# Mutating a nanobody against NifZ

The target is nitrogen fixation protein NifZ from Oceanospirillaceae.

Target sequence: MHELLDDPMAGEPEGPLLRCYPALQKGDVVFAATTLVNDGSIPGVEQNQILAEPGTMGMLVNAGHLEEDPAQELLLVGFHLPDGQLVMVTCLPDEISPDAPETALAGS

Starting nanobody, numbered sequentially along the chain: QLQLVESGGGLVQAGGSMRLSCAASRNVAGFYVGWHRQAPGKQRELVAKIVRGREYYADSVKGRFTISRDNTKNTVYLQMNSLKVEDTAVYYCAAFDFGTEESYWGQGTQVTVSS

All structures and effects on binding here are computed predictions, not measurements.

## F98M

The binder's F98, in CDR3, lies against target strand residues N62, A63, G64, L74, L75, L76 and T90. Does F98M make the starting design stick better?

Yes, predicted binding improves greatly, and this mutant becomes the best design so far. M98 keeps those contacts except L75, and the binder's F96 gains target H65. A flexible chain may fit this surface more easily than a rigid ring.

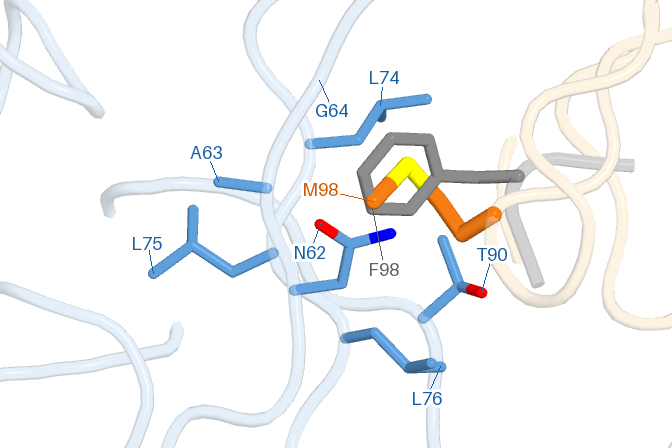
F98M, with the old side chain gray, the new one orange, and target residues including G64, L74 and L76 blue. Dashes in these pictures mark polar contacts in a single prediction; some don't hold up in repeat predictions, and the text doesn't count them.

## A29G/D97Y

The binder's A29, in CDR1, rests on target loop residues D39, G40 and S41, while its D97, in CDR3, has no steady partner. Does A29G/D97Y improve affinity?

No, predicted affinity is about level, so neither mutation is kept. G29 only grazes target D39 and S41, and Y97 brushes L76 and T90. The effects may be small or may cancel.

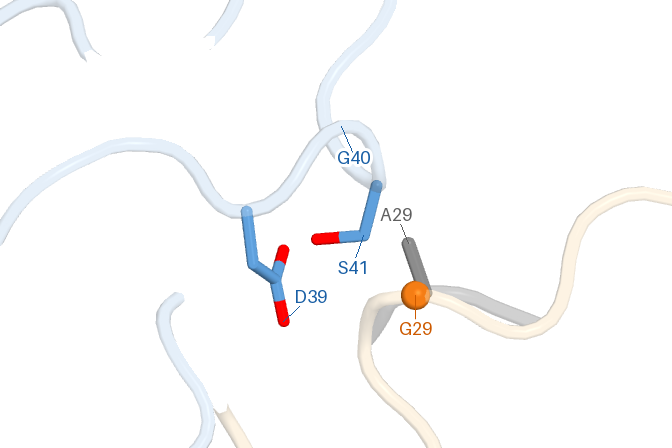
A29G beside target D39, G40 and S41.

## Y32L/R52Y

The binder's Y32, in CDR1, contacts target L66, Q72 and L74 and hydrogen-bonds to D69. Its R52, in CDR2, bonds to the target's T90 backbone and forms a salt bridge with E95. What does Y32L/R52Y do to binding?

A steep decline is predicted, and the mutant is set aside. It cannot be placed reliably on the target. Lost polar bonds are a plausible cause, though this pair cannot apportion the blame.

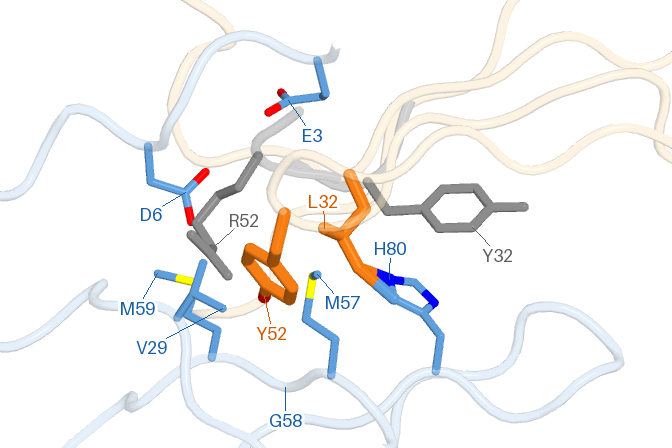
Y32L/R52Y, with the binders overlaid, near target V29, M57 and M59.

## K49N

The binder's K49, in CDR2, makes a salt bridge with target D69 and a hydrogen bond to Q72. Does K49N tighten the grip?

Yes, predicted binding improves, and K49N joins F98M in the best design so far. N49 hydrogen-bonds to D69, while the binder's R44 pairs with target E68 and its L46 settles against D69. A shorter polar side chain may let the framework approach this acidic loop.

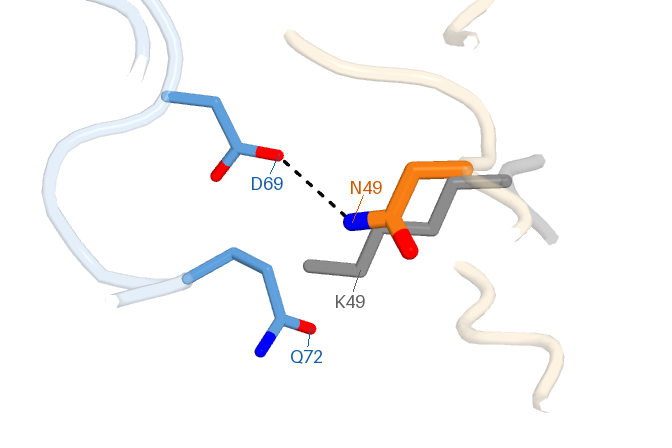
K49N with target D69 and Q72.

## G30T

In CDR1, the backbone of the binder's G30 hydrogen-bonds to target T90. Does G30T raise affinity?

No, computed affinity drops sharply, and glycine stays. The backbone bond survives, but the binder's V51 loses target L74 and its R52 loses D39. Adding a side chain here may disturb the seating of neighbouring CDR2.

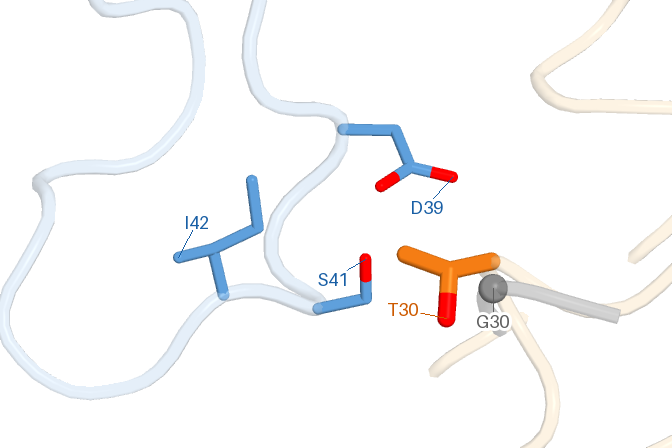
G30T near target D39, S41 and I42.

## Y32L

The binder's Y32 lies against target L66, D69, Q72 and L74 and hydrogen-bonds to D69. What follows from Y32L alone?

Predicted binding declines, so tyrosine is retained. L32 touches only L74, although the binder's A29 regains target G40. Leucine is hydrophobic but lacks the reach and hydroxyl that probably suit this partly polar patch.

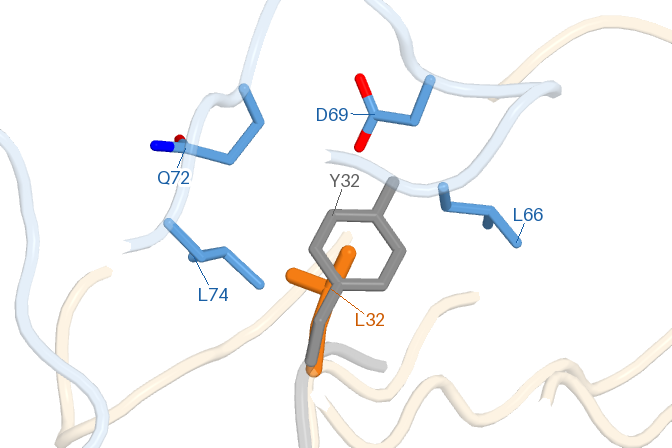
Y32L among target L66, D69, Q72 and L74.

## N49I

The binder's N49 hydrogen-bonds to target D69. Does N49I help the binder hold on?

No, modelled binding is much worse, and asparagine stays. No dependable pose emerges. Isoleucine is similar in size, but would probably leave the D69 carboxylate facing a group that cannot bond to it.

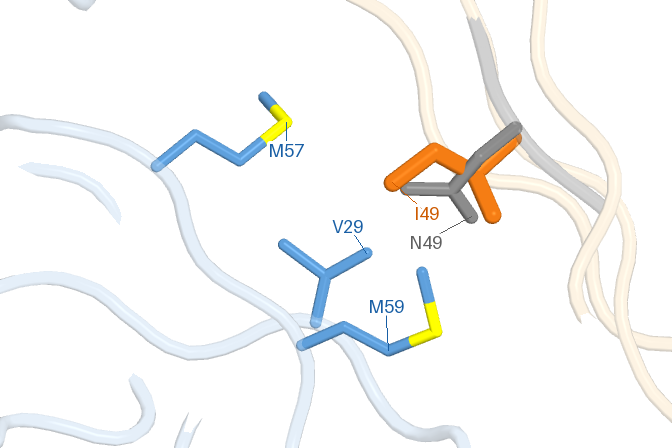
N49I, with the binders overlaid, near target V29, M57 and M59.

## V51I

The binder's V51, in CDR2, sits against target L74 and L92. Does V51I increase affinity?

No, expected affinity is steady, and valine remains. I51 keeps both leucines and also reaches target Q72. There seems to be room for an extra carbon, but little reward for it.

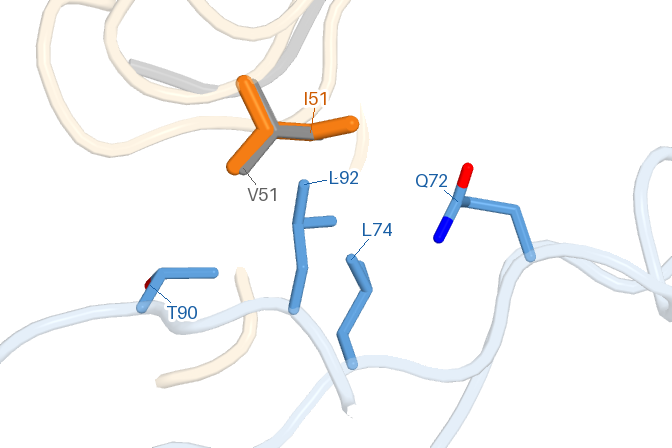
V51I with target Q72, L74, T90 and L92.

## M98Y/G99A

The binder's M98 covers target N62, A63, G64, L74, L76 and T90, with a backbone hydrogen bond to N62. Its G99 skims L76. How does M98Y/G99A affect binding?

The prediction is a large decline, so neither mutation is kept. Y98 retains the backbone bond but loses packing against N62, A63 and L76, while A99 only brushes N62 and L76. The binder's Y32 and F96 both lose target L74. A poorly fitting ring would agree with F98M, but alanine may contribute.

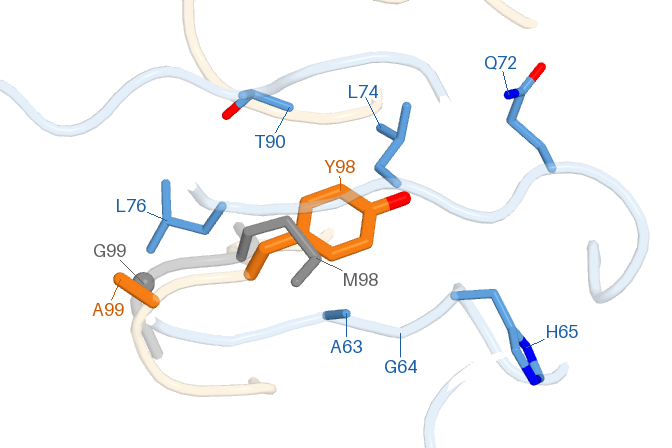
M98Y/G99A with target residues including A63, G64, L74 and L76.

## T100I

The binder's T100, in CDR3, makes no lasting target contact. Does T100I make the binder stick better?

No, predicted binding stays roughly where it was, and threonine remains. I100 finds no steady partner either, which probably explains the tolerance. Elsewhere, binder A29 gains target G40, while binder R44 and M98 lose target E68 and T90, respectively.

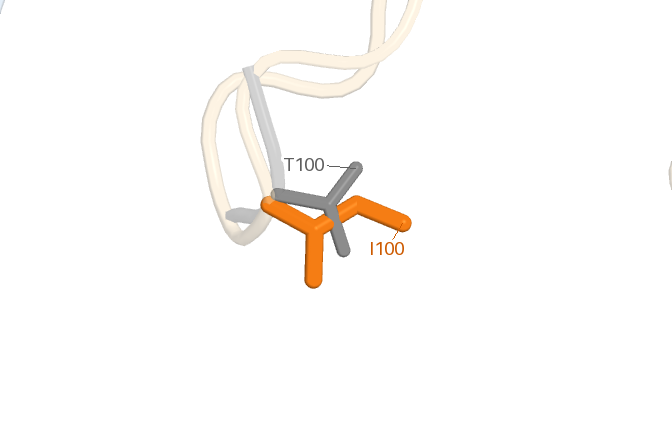
T100I, with no target residue near enough to draw.

## R52I

The binder's R52 touches target D39, bonds to the T90 backbone and pairs with E95. Does R52I improve affinity?

No, predicted affinity falls steeply, and arginine stays. The mutant's placement is uncertain. Isoleucine offers neither a charge nor side-chain hydrogen bonds, so it probably removes an anchor.

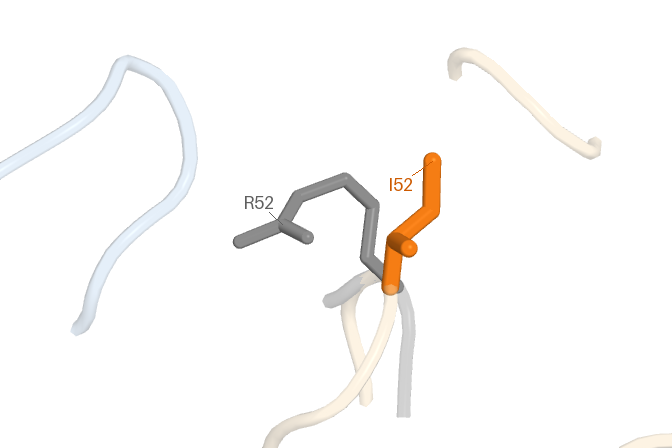
R52I, with the binders overlaid and no target residue drawn.

## E101L

The binder's E101, in CDR3, rests against target N62 and hydrogen-bonds to it. What is the consequence of E101L?

Computed binding declines, and glutamate is retained. The binder shifts, leaving L101 grazing target M1, L5 and T90. New contacts form, including binder S103 with target E68, but CDR1 contacts with target S41, T90 and L74 disappear. The bond to N62 may help set the binder's orientation.

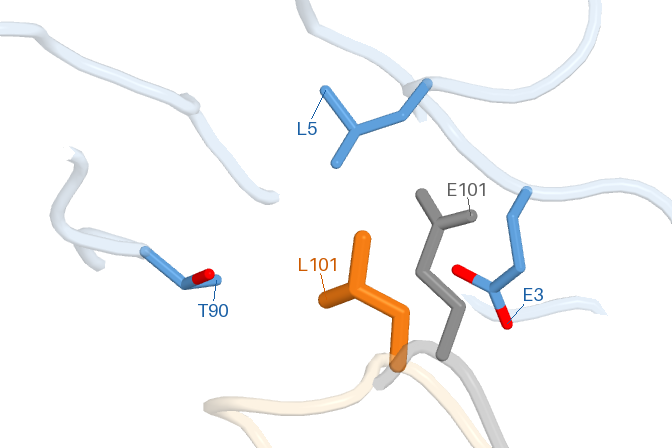
E101L, with the binders overlaid, near target E3, L5 and T90.

## F96I

The binder's F96, in CDR3, nestles against target H65, L66 and L74. Does F96I strengthen binding?

No, predicted binding is far weaker, so phenylalanine stays. In a shifted pose, I96 touches target L66 and E68. CDR2 gains contacts, but CDR1 again loses target S41, T90 and L74. The broad ring probably spans this patch in a way that isoleucine cannot.

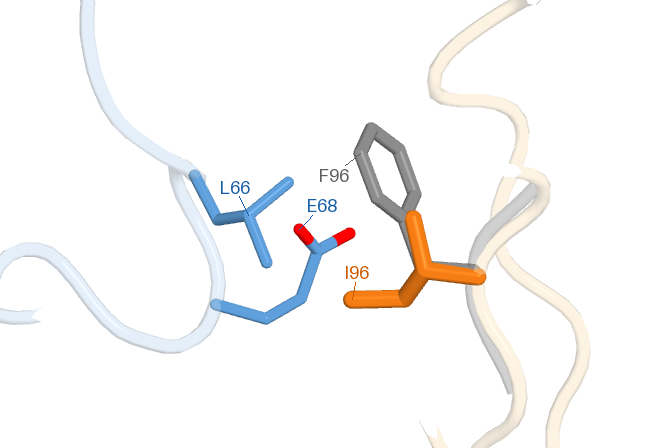
F96I, with the binders overlaid, beside target L66 and E68.

## Y32R/N49G

The binder's Y32 and N49 both hydrogen-bond to target D69, and Y32 also contacts L66, Q72 and L74. Does Y32R/N49G raise affinity?

No, modelled affinity drops greatly, and the pair is discarded. There is no trustworthy pose to inspect. A positive charge apparently cannot replace the ring and the bonds to D69, though neither mutation is tested alone.

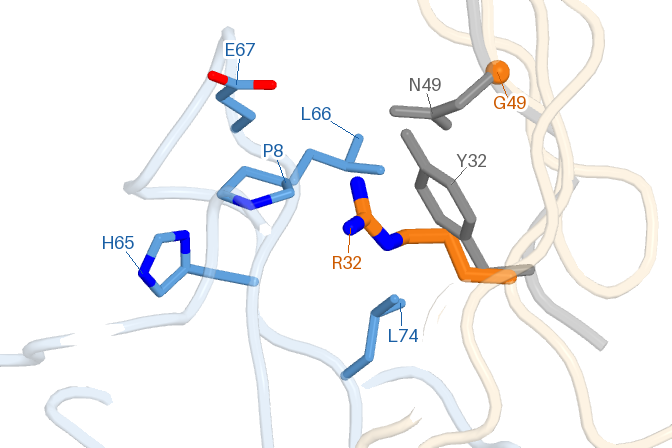
Y32R/N49G, with the binders overlaid, near target H65, L66, E67 and L74.

## M98L/G99P

The binder's M98 spans target N62, A63, G64, L74, L76 and T90, its backbone bonding to N62, while G99 lightly touches L76. What does M98L/G99P do to binding?

An improvement is predicted, and both mutations enter the best design so far. L98 trades target N62 for L75, and P99 rests on L76. Binder A29 gains target D39 and G40, and F96 gains G64, although binder G30, Y32 and R54 lose their links to T90, L74 and E95, respectively. Leucine may fit the hydrophobic strands while proline stiffens the loop, but their contributions cannot be separated.

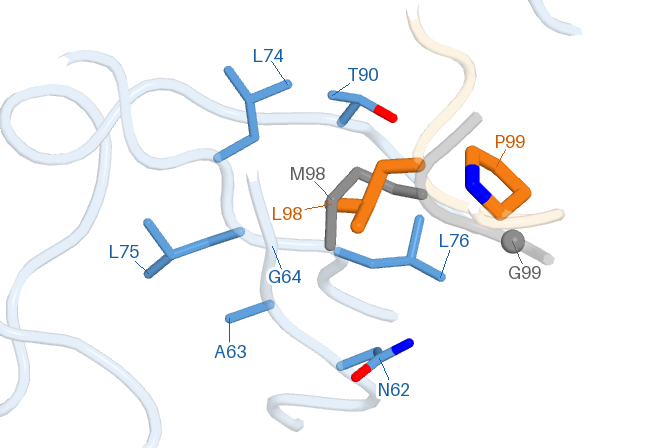
M98L/G99P with target residues including N62, L74, L75 and L76.

## R52K

The binder's R52 still engages target D39, E95 and the T90 backbone. Does R52K make the binder hold tighter?

No, predicted binding is much worse, and arginine is kept. The mutant has no reliable pose. Since lysine preserves the charge, arginine's reach and branched hydrogen-bonding group probably matter too.

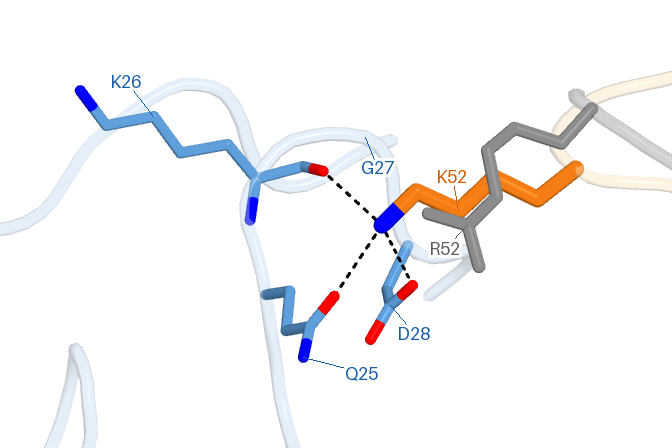
R52K, with the binders overlaid, near target Q25, K26, G27 and D28.

## G30Y

The binder's G30 now only skims target D39, S41 and T90. Does G30Y improve affinity?

No, expected affinity drops, and glycine stays. Y30 leans on S41 and binder R54 regains target E95, but binder A29 loses D39 and G40. As with threonine, a side chain here seems to unsettle nearby contacts.

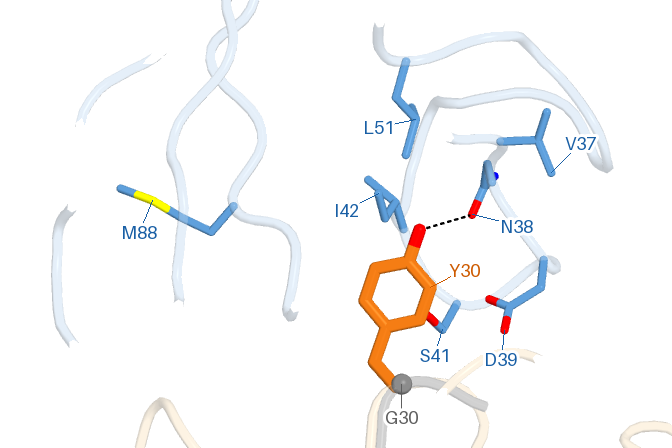
G30Y with target residues including D39, S41 and I42.

## What NifZ wants from a binder

The best design overall carries K49N/F98L/G99P relative to the start. It is predicted to bind far better, with a confidently modelled interface.

Final sequence: QLQLVESGGGLVQAGGSMRLSCAASRNVAGFYVGWHRQAPGKQRELVANIVRGREYYADSVKGRFTISRDNTKNTVYLQMNSLKVEDTAVYYCAAFDLPTEESYWGQGTQVTVSS

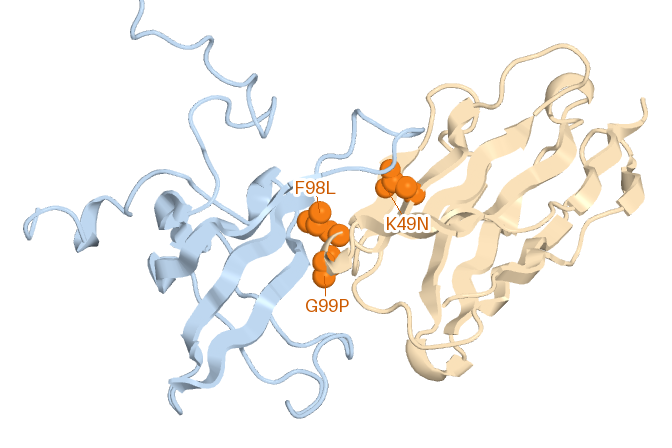
The final complex, with the target pale blue, the binder pale orange, and the K49N/F98L/G99P side chains as orange spheres.

The predictions favor hydrophobic CDR3 residues over the target surface around G64, L74 and L76: phenylalanine at binder position 96 and a nonaromatic chain at 98, best as leucine paired with proline at 99. Around that core, they favor specific polar partners: binder Y32 and N49 for target D69, binder R52 for target E95 and the T90 backbone, and binder E101 for target N62.

Glycine is preferred at binder position 30, while isoleucine at 51 or 100 makes little difference. The predictions argue against adding bulk at 30, removing the rings at 32 or 96, putting hydrophobic residues at 49 or 101, and replacing R52, even with lysine.